# Fitting a nanobody to a polar, loop-rich surface of DsrE

A surface of charged side chains and exposed backbone is already well served by water. A binder that covers it must replace the hydrogen bonds that water supplies, complement the charges, and find nonpolar contact where it can. That is the problem posed by this site on sulfur reduction protein DsrE from Desulfovibrionaceae. All structures and effects described here come from computation, and none from experiment.

Target sequence: MNYDLCLHIDSKEPAILKLVLMNAANYIKALPGERFQLVVVANGPSAVQFHKSNEEFRAIAAPLQEQGLRIAICANALANSNMTRDDIWPGCDVVPAGLVEIVRLQREGFAYIKP

Starting nanobody: QVQLVESGGGLVQAGGSLRLSCAASGLRFSNGVQAWFRRAPGKEREFVAAIRRLSGSTYYADSVKGRFTISRDHAKNTVSLQMNSLRPEDTAVYYCAAGWRFSDNLDLWESFVDYWGQGTRVTVSA

Backbone model:
């Protein structure tokens, strides 16, 4: 079974990011022996939530990133929020366009869920 | 396209040293795991060493611990395996590997590999 999954967030609401990260954690825990790629793509207003000063969510995400969670943040979203790569927490990737990344992932066989 | 290309294999006498390198291209992510596996003649492929890309934490098979060192080369997207105090039983084809997942259960790591290199042969003569 291909378990590659793209989780998509575009909301600045902390509860939505918490739900996304909890979904990622539960997914990893539910599939202990399975190979998969797990990506959160953040675009739109959600970019502000990945600011390095957001220590609560940094601490939740860090162990997930160590277990294989990739976080991909739209460069346009960062620019619209007056942020650069230096403003986001470590281990996040910046992609040129979040929606293009989502399309690319789905064409590579990723499932897509926007919690 | 992710491509992993190994180099540095060859013939060496027991007690000697070799340094393997793995050039990675096309990796689009900051985290994940890079690793070395090996396959000796007539045996299954086995884990040798791994390094987490984000934290830099390293892991070794018991059979190589203290003799082999995995590292990332800051100069250019490469991962190296320094192999010291080589023994004839280290003779194998060594494969560079990369993947997204990590597990504390090392038996699962081969199944987590997303990308494999073609391998480089290491022969350790008695």
């Amino acid at each position: 079974m291909n378990y590659d999954l793209c989780l998509h967030i575009d909301s600045k609401e902390p509860a939505i990011l918490k739900l996304v990260l909890m979904n990622a954690a539960n997914y990893i825990k539910a599939l202990p022996g399975e190979r998969f790629q797990l990506v959160v793509v953040a675009n739109g207003p959600s970019a502000v939530q990945f600011h390095k000063s957001n220590e609560e969510f940094r601490a939740i995400a860090a162990p997930l990133q160590e277990q294989g969670l990739r976080i991909a943040i739209c460069a346009n979203a960062l620019a619209n929020s007056n942020m650069t790569r230096d403003d986001i927490w470590p281990g996040c990737d910046v992609v040129p366009a979040g929606l293009v990344e989502i399309v690319r992932l789905q064409r590579e066989g990723f499932a897509y869920i926007k919690p | 396209q992710v491509q992993l290309v190994e180099s540095g294999g060859g013939l060496v006498q027991a007690g000697g040293s070799l340094r393997l390198s793995c050039a990675a291209s096309g990796l689009r992510f900051s985290n994940g795991v890079q690793a070395w596996f090996r396959r000796a003649p007539g045996k299954e492929r086995e884990f040798v060493a791994a390094i987490r890309r984000l934290s830099g934490s390293t892991y070794y098979a018991d059979s190589v611990k203290g003799r082999f060192t995995i590292s990332r080369d800051h100069a250019k997207n490469t991962v190296s395996l320094q192999m010291n105090s080589l023994r004839p039983e280290d003779t194998a084809v060594y494969y560079c590997a990369a993947g997204w997942r990590f597990s504390d259960n090392l038996d699962l790591w081969e199944s987590f590999v997303d990308y494999w290199g073609q391998g480089t042969r290491v022969t350790v003569s008695a």

Numbering runs sequentially along each chain and follows no antibody scheme. All three of the nanobody's binding loops, the CDRs, reach the target in the starting model. CDR1 lies by target L69, R70, G91 and D93, CDR2 meets the helix carrying target E66, and CDR3 covers the stretch from target L31 to Q37. Each variant is built on the best design so far, called the baseline, and compared with it. Mutations are always in the binder.

## CDR1 and its partner loops

The first variant changes S to H at position 30, and the computed result is weaker binding. In CDR1, S30 rests against target G91 and hydrogen-bonds to target D93 through both side chain and backbone. The histidine variant cannot be placed reliably on the target, so its contacts are unknown. A ring may simply be too large for a spot that suits a small hydroxyl.

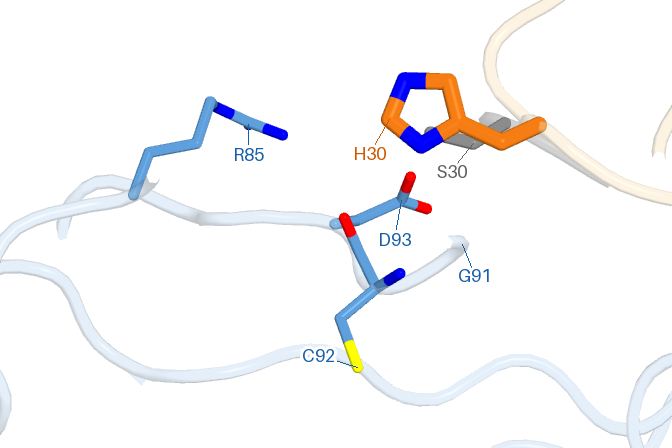
S to H at position 30, with the old side chain in gray, the new one in orange, and target residues including G91 and D93 in blue. Only one of the repeated predictions is pictured each time, with dashes for its possible hydrogen bonds; the text counts only contacts that most of the models share.

When F to M at position 29, S to D at 30, F to R at 112 and D to E at 114 enter the baseline together, predicted binding declines. In CDR1, F29 originally lies against target R70. In CDR3, F112 lies against target E34 and R35, and D114 forms a salt bridge with that same arginine. No trustworthy complex emerges for the variant. Repulsion is plausible, with D30 near target D93 and R112 near target R35, but no single mutation can be blamed.

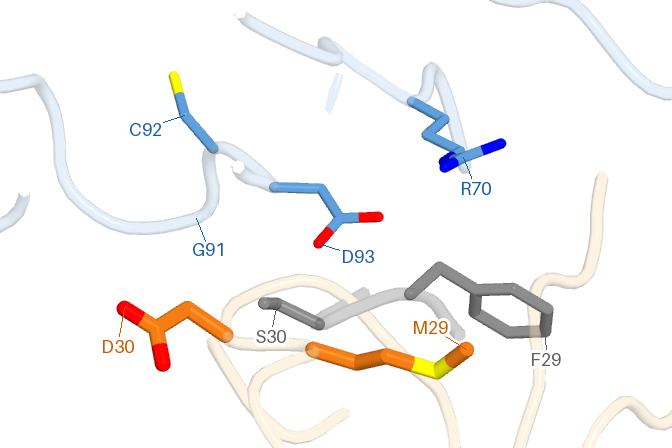
S to D at position 30 and F to M at 29, beside target R70, G91 and D93.

The prediction is that R to K at position 52, G to E at 56, D to T at 104 and S to G at 111 together weaken binding. Of the original residues, only R52 in CDR2 is firmly engaged, leaning on target E66 and pairing with its charge. G56 in CDR2 and D104 in CDR3 have no lasting target contact, while S111 in CDR3 just grazes target R35. The variant's placement is uncertain, and the contacts do not identify the cause.

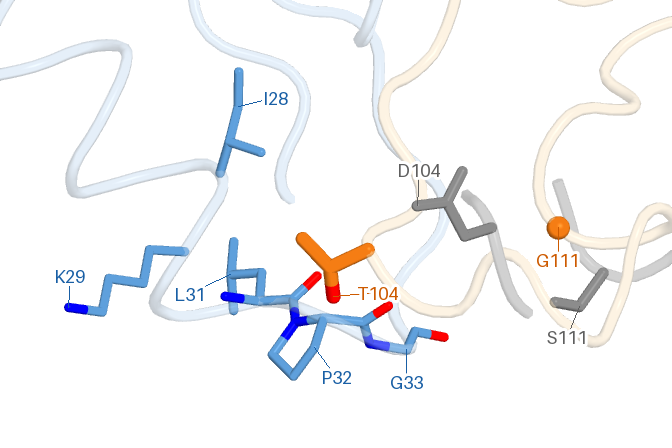
D to T at position 104 and S to G at 111, overlaid on the baseline's pose near target I28, L31, P32 and G33.

The binder is next altered by N to E at position 31, and its modelled grip loosens. N31 in CDR1 hydrogen-bonds to the backbone of target L69. The variant has no dependable pose, but chemistry suggests a reason: glutamate is longer and charged, and unlike asparagine it cannot donate a side-chain hydrogen bond to a backbone carbonyl.

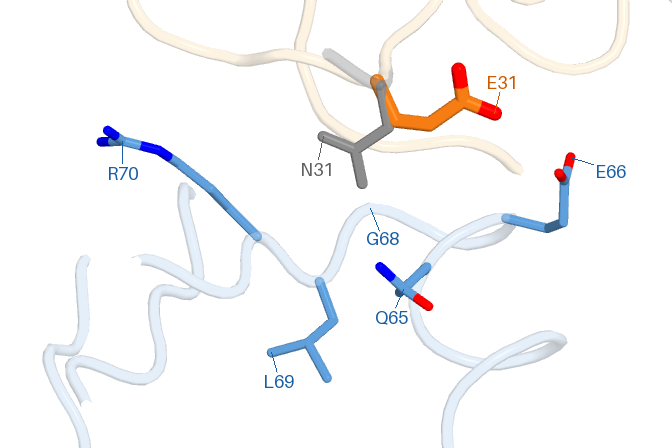
N to E at position 31, overlaid on the baseline's pose near target G68, L69 and R70.

## CDR3 and the target loop from L31 to F36

The binder bearing R to L at position 101 is predicted to stick less well than the baseline. R101 lies against target F36 and hydrogen-bonds to the backbone of target L31 and E34. Arginine suits such a loop because its flat, charged tip can reach neighboring carbonyls at once. Leucine offers only hydrocarbon, which probably explains the loss, although the variant cannot be positioned with confidence.

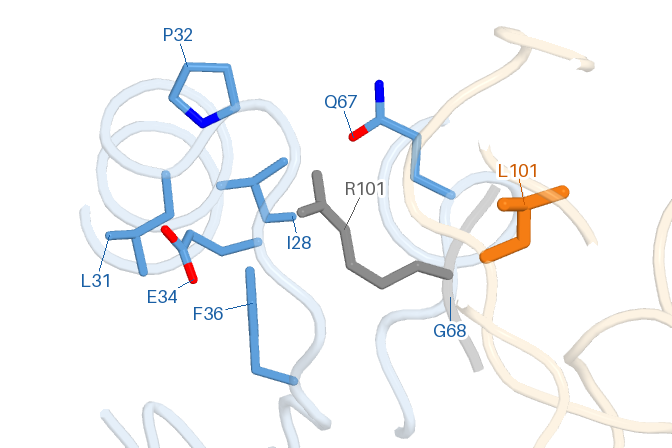
R to L at position 101, among target L31, E34 and F36.

There is reason to expect that F to L at position 112 makes binding stronger. The phenylalanine contacts target E34 and R35, whereas the leucine settles against target G33. Elsewhere, backbone hydrogen bonds appear from binder S55 to target E66 and from binder S111 to target R35. In exchange, S30 stops resting on target G91 and N31 loses its bond to target L69. The smaller side chain may let the binder seat itself differently. This variant becomes the baseline.

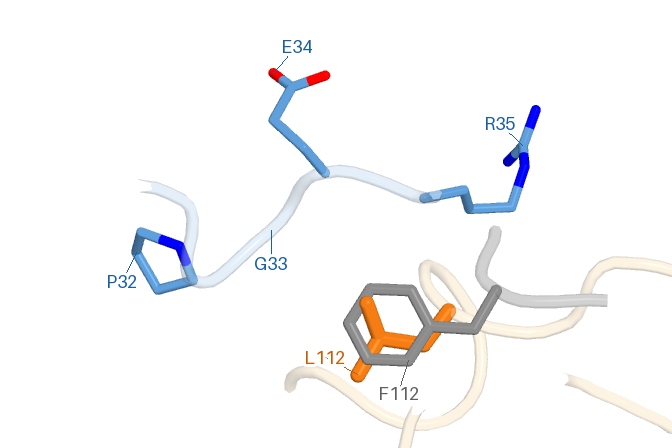
F to L at position 112, beside target G33, E34 and R35.

## CDR2 at the helix and CDR3 near target F36 and Q37

For L to Y at position 54, the computed result is far weaker binding. L54 in CDR2 touches target Q65 on the helix and target G91 in a nearby loop. The tyrosine variant yields no reliable arrangement, so the contacts cannot say why the ring is poorly accommodated in this baseline.

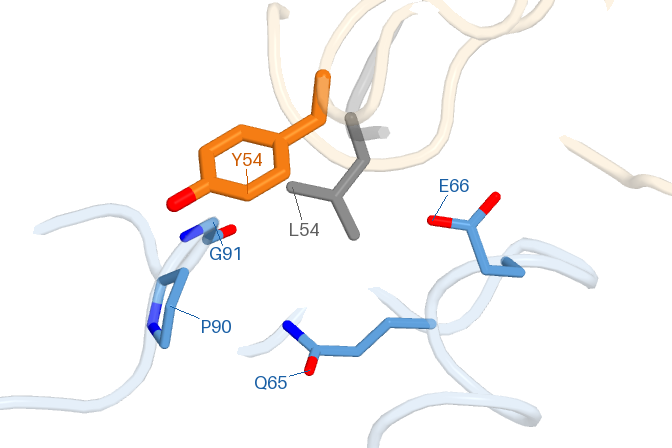
L to Y at position 54, overlaid on the baseline's pose near target Q65, E66, P90 and G91.

When R to F at position 101 is introduced, predicted binding declines sharply. In this baseline, R101 bonds to the backbone of target I28 as well as L31 and E34, and still lies against target F36. The variant's pose is unresolved. Phenylalanine, like leucine, has no side-chain donors, which suggests that nonpolar contact cannot replace the arginine's hydrogen bonds.

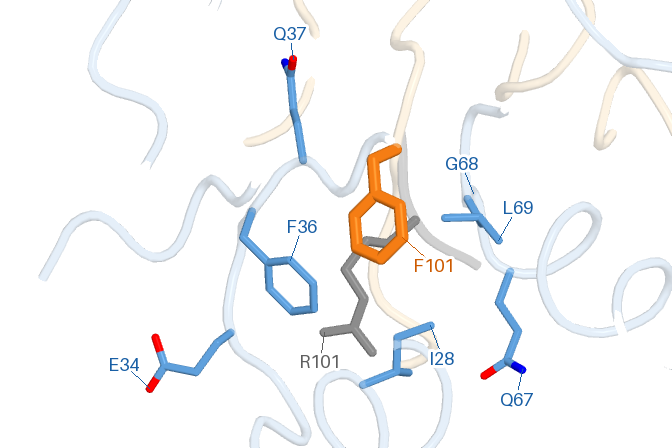
R to F at position 101, among target I28, E34 and F36.

The prediction is that R to K at position 52, L to Y at 54, W to F at 100 and S to A at 111 together strengthen binding greatly. In CDR2, K52 keeps the salt bridge to target E66, and Y54 spreads over target A62 and E66 in addition to Q65 and G91. In CDR3, F100 rests on target Q37 as the tryptophan does, and A111 keeps the backbone bond to target R35, which needs no hydroxyl. Binder N31 gives up its bond to target G68 and its contact with R70, and instead lies against G68 while bonding to the backbone of target L69 and G91.

All four mutations pass into the baseline. Notice that Y54 alone is strongly unfavorable, and that K52 also belongs to an earlier losing combination. The value of a side chain evidently depends on the rest of the binder, though this variant does not reveal which partner mutation matters.

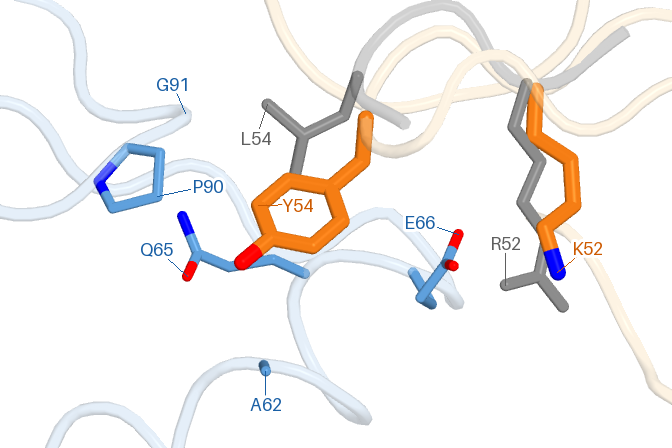
L to Y at position 54 and R to K at 52, beside target A62, Q65, E66 and G91.

## Aromatic and polar contacts across the CDRs

The binder is altered by R to E at position 28, N to H at 31, F to H at 100 and L to W at 112, and its modelled grip loosens greatly. R28 in CDR1 forms a salt bridge with target E108, although it also sits near the like charge of target R104. Glutamate would reverse both relationships. The other mutations put at risk the bonds from N31 to target backbone, the contact of F100 with target Q37, and that of L112, now with target R35. Without a credible pose, these effects cannot be separated.

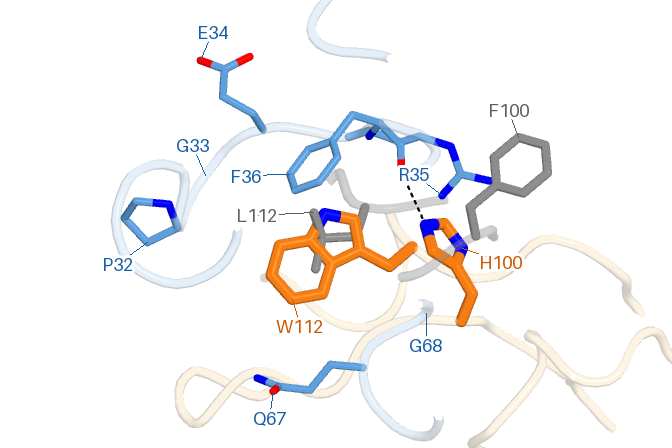
F to H at position 100 and L to W at 112, near target G33, E34, R35 and F36.

The binder bearing Y to I at position 54 is predicted to stick far less well than the baseline. Isoleucine still reaches target Q65 and G91 but loses A62 and E66. CDR1 also rearranges: S30 and N31 lose their bonds to the backbone of target G91 and gain others, to target D93 and G68 respectively. In this baseline, the tyrosine seems to span a stretch of helix that a short, branched side chain cannot.

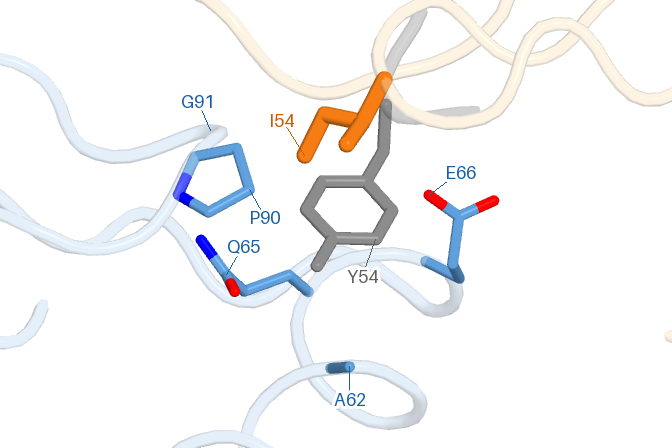
Y to I at position 54, beside target A62, Q65, E66 and G91.

There is reason to expect that F to Y at position 100 makes binding much weaker. F100 lies against target Q37, and the variant differs only by a hydroxyl, yet it finds no convincing placement. Since the larger tryptophan is accommodated in earlier baselines, bulk alone is an unlikely explanation. A hydroxyl at the ring's tip may lack either room in that direction or a bonding partner.

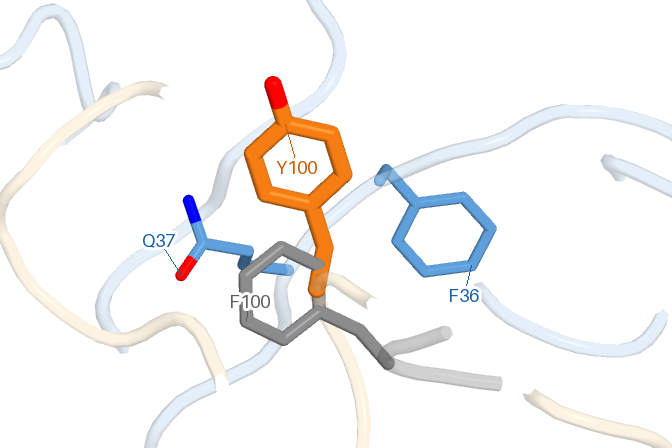
F to Y at position 100, beside target F36 and Q37.

For Y to S at position 54, the computed result is far weaker binding. Serine keeps a hydroxyl but removes the ring that covers target A62, Q65, E66 and G91. Its own contacts cannot be established. Taken with the isoleucine result, this points to the tyrosine's reach and broad face as the useful features here.

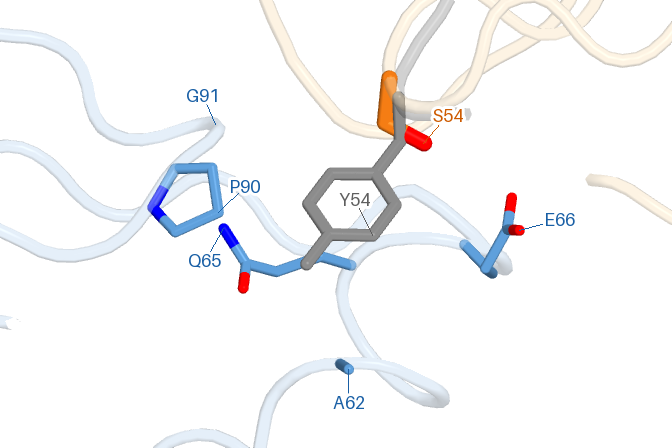
Y to S at position 54, overlaid on the baseline's pose near target A62, Q65, E66 and G91.

When N to I at position 31, F to Q at 100, V to W at 113 and D to Y at 114 are introduced, predicted binding falls steeply. The variant removes the amide that bonds to target L69 and G91, the ring on target Q37 and the charge paired with target R35. It also enlarges CDR3 residue 113, which only brushes that arginine. No reliable complex results, and any of these changes could contribute.

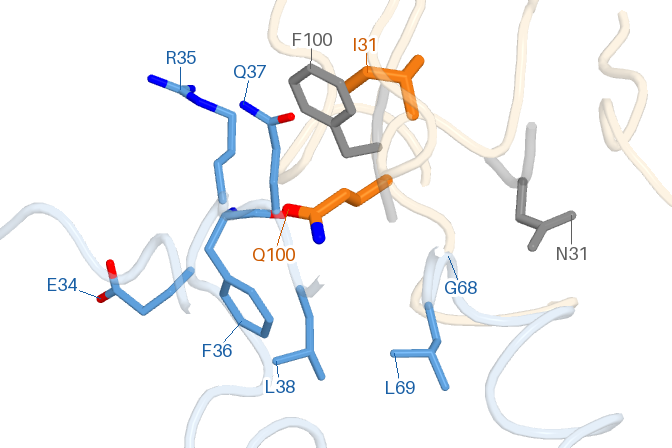
F to Q at position 100 and N to I at 31, overlaid on the baseline's pose near target Q37, G68 and L69.

## CDR3 beside target R35 and Q67

The prediction is that D to Q at position 114 weakens binding. The aspartate's salt bridge with target R35 gives way to a glancing contact from neutral glutamine. Binder N31 also trades its bonds to target L69 and G91 for a bond to G68 and contact with R70, while Y54 gains a hydrogen bond to target Q65. Loss of the charge pair is the simplest explanation, though the shift in CDR1 may contribute.

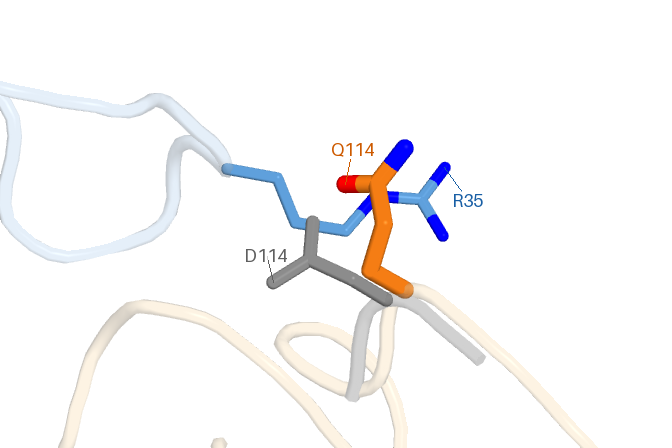
D to Q at position 114, beside target R35.

The binder is altered by F to G at position 102, and its modelled grip tightens. Both residues make the same backbone-to-backbone hydrogen bond with target Q67, so the contacts do not explain the gain. Glycine may allow CDR3 a less strained shape. G102 is carried into the baseline.

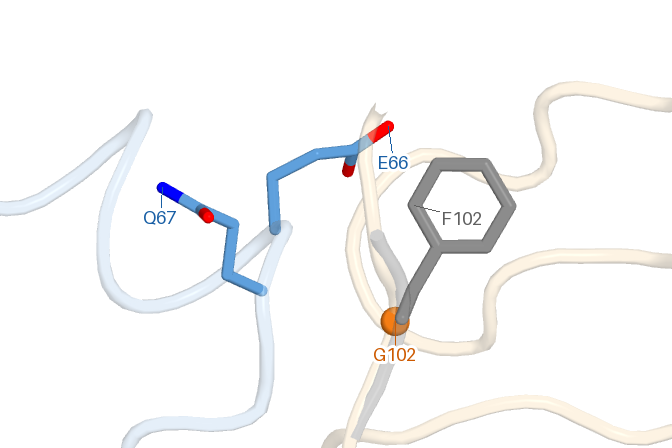
F to G at position 102, beside target E66 and Q67.

## The CDRs around target Q65, R70 and R35

The binder bearing N to T at position 31, Y to L at 54, A to P at 111 and D to N at 114 is predicted to stick far less well than the baseline. T31 keeps contact with target Q65 but lacks the bonds to target L69 and G91. L54 misses target A62 and E66, and N114 cannot form the salt bridge with target R35, which residue 111 only skims in either form. The K52 salt bridge to target E66, the G102 bond to target Q67 and the L112 contact with target R35 also disappear. Binder F29 gains contact with target R70, which apparently does not offset losses across all three CDRs.

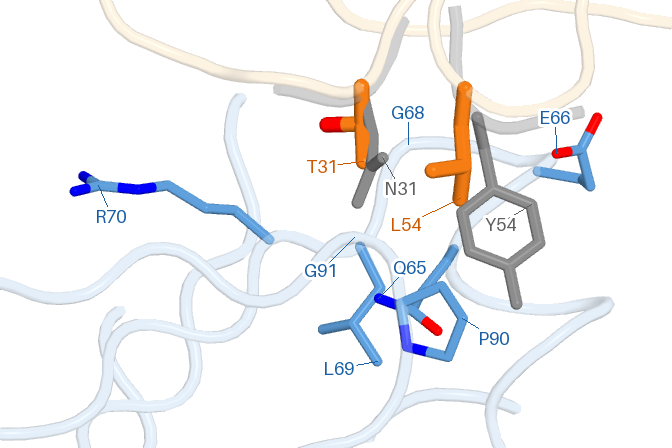
N to T at position 31 and Y to L at 54, among target Q65, E66, L69 and G91.

There is reason to expect that R to Y at position 28, F to R at 29, L to W at 108 and A to T at 111 together make binding weaker. In CDR1, Y28 forfeits the salt bridge to target E108 and merely grazes target D93. R29 bonds to the backbone of target G68 but lies against the like-charged target R70. In CDR3, W108 extends its contact from target P32 to G33, while T111 stays marginal. Binder S30 gains a backbone bond to target D93, and N31 shifts from target Q65 and G91 toward G68 and R70. Poorer charge matching may outweigh the added contacts, though no mutation is isolated.

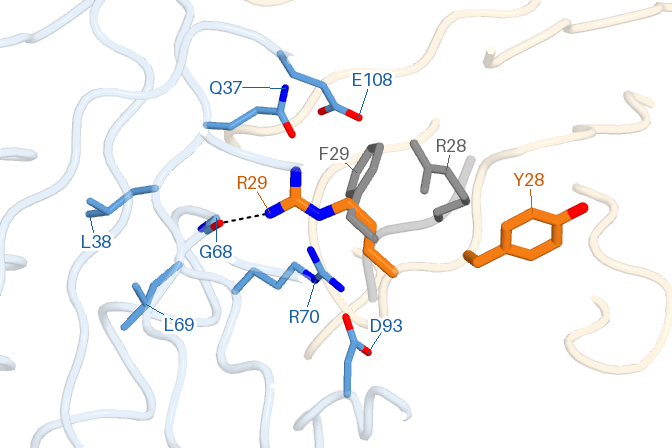
F to R at position 29 and R to Y at 28, near target G68, R70, D93 and E108.

## The interface as a whole

The best design carries R to K at position 52, L to Y at 54, W to F at 100, F to G at 102, S to A at 111 and F to L at 112. It is predicted to bind far better than the starting nanobody, and its interface is modelled with confidence.

Final sequence: QVQLVESGGGLVQAGGSLRLSCAASGLRFSNGVQAWFRRAPGKEREFVAAIKRYSGSTYYADSVKGRFTISRDHAKNTVSLQMNSLRPEDTAVYYCAAGFRGSDNLDLWEALVDYWGQGTRVTVSA

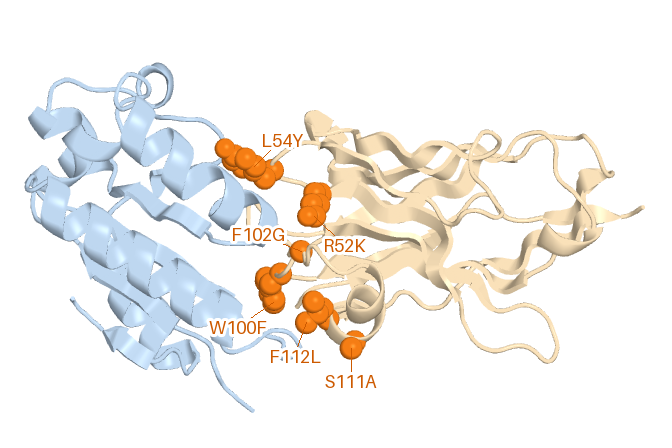
The final complex, with the target in pale blue, the binder in pale orange, and side chains that differ from the start as orange spheres.

The predictions favor a binder that supplies hydrogen bonds to this target's exposed backbone. Arginine at 101 serves target I28, L31 and E34, asparagine at 31 serves target L69 and G91, and a small serine at 30 reaches target G91 and the side chain of D93. Complementary charges accompany these bonds, with binder D114 against target R35, K52 against target E66 and R28 against target E108. Of those pairs, only the first is tested by a single mutation.

For shape, the predictions favor phenylalanine at 100 against target Q37, leucine at 112 against target G33 and R35, and glycine at 102. They favor tyrosine at 54 across the helix when K52, F100 and A111 accompany it, but not when it is introduced alone. They disfavor nonpolar replacements at 101, histidine at 30, glutamate at 31, tyrosine at 100, loss of the negative charge at 114, and smaller residues at 54 once the tyrosine is seated.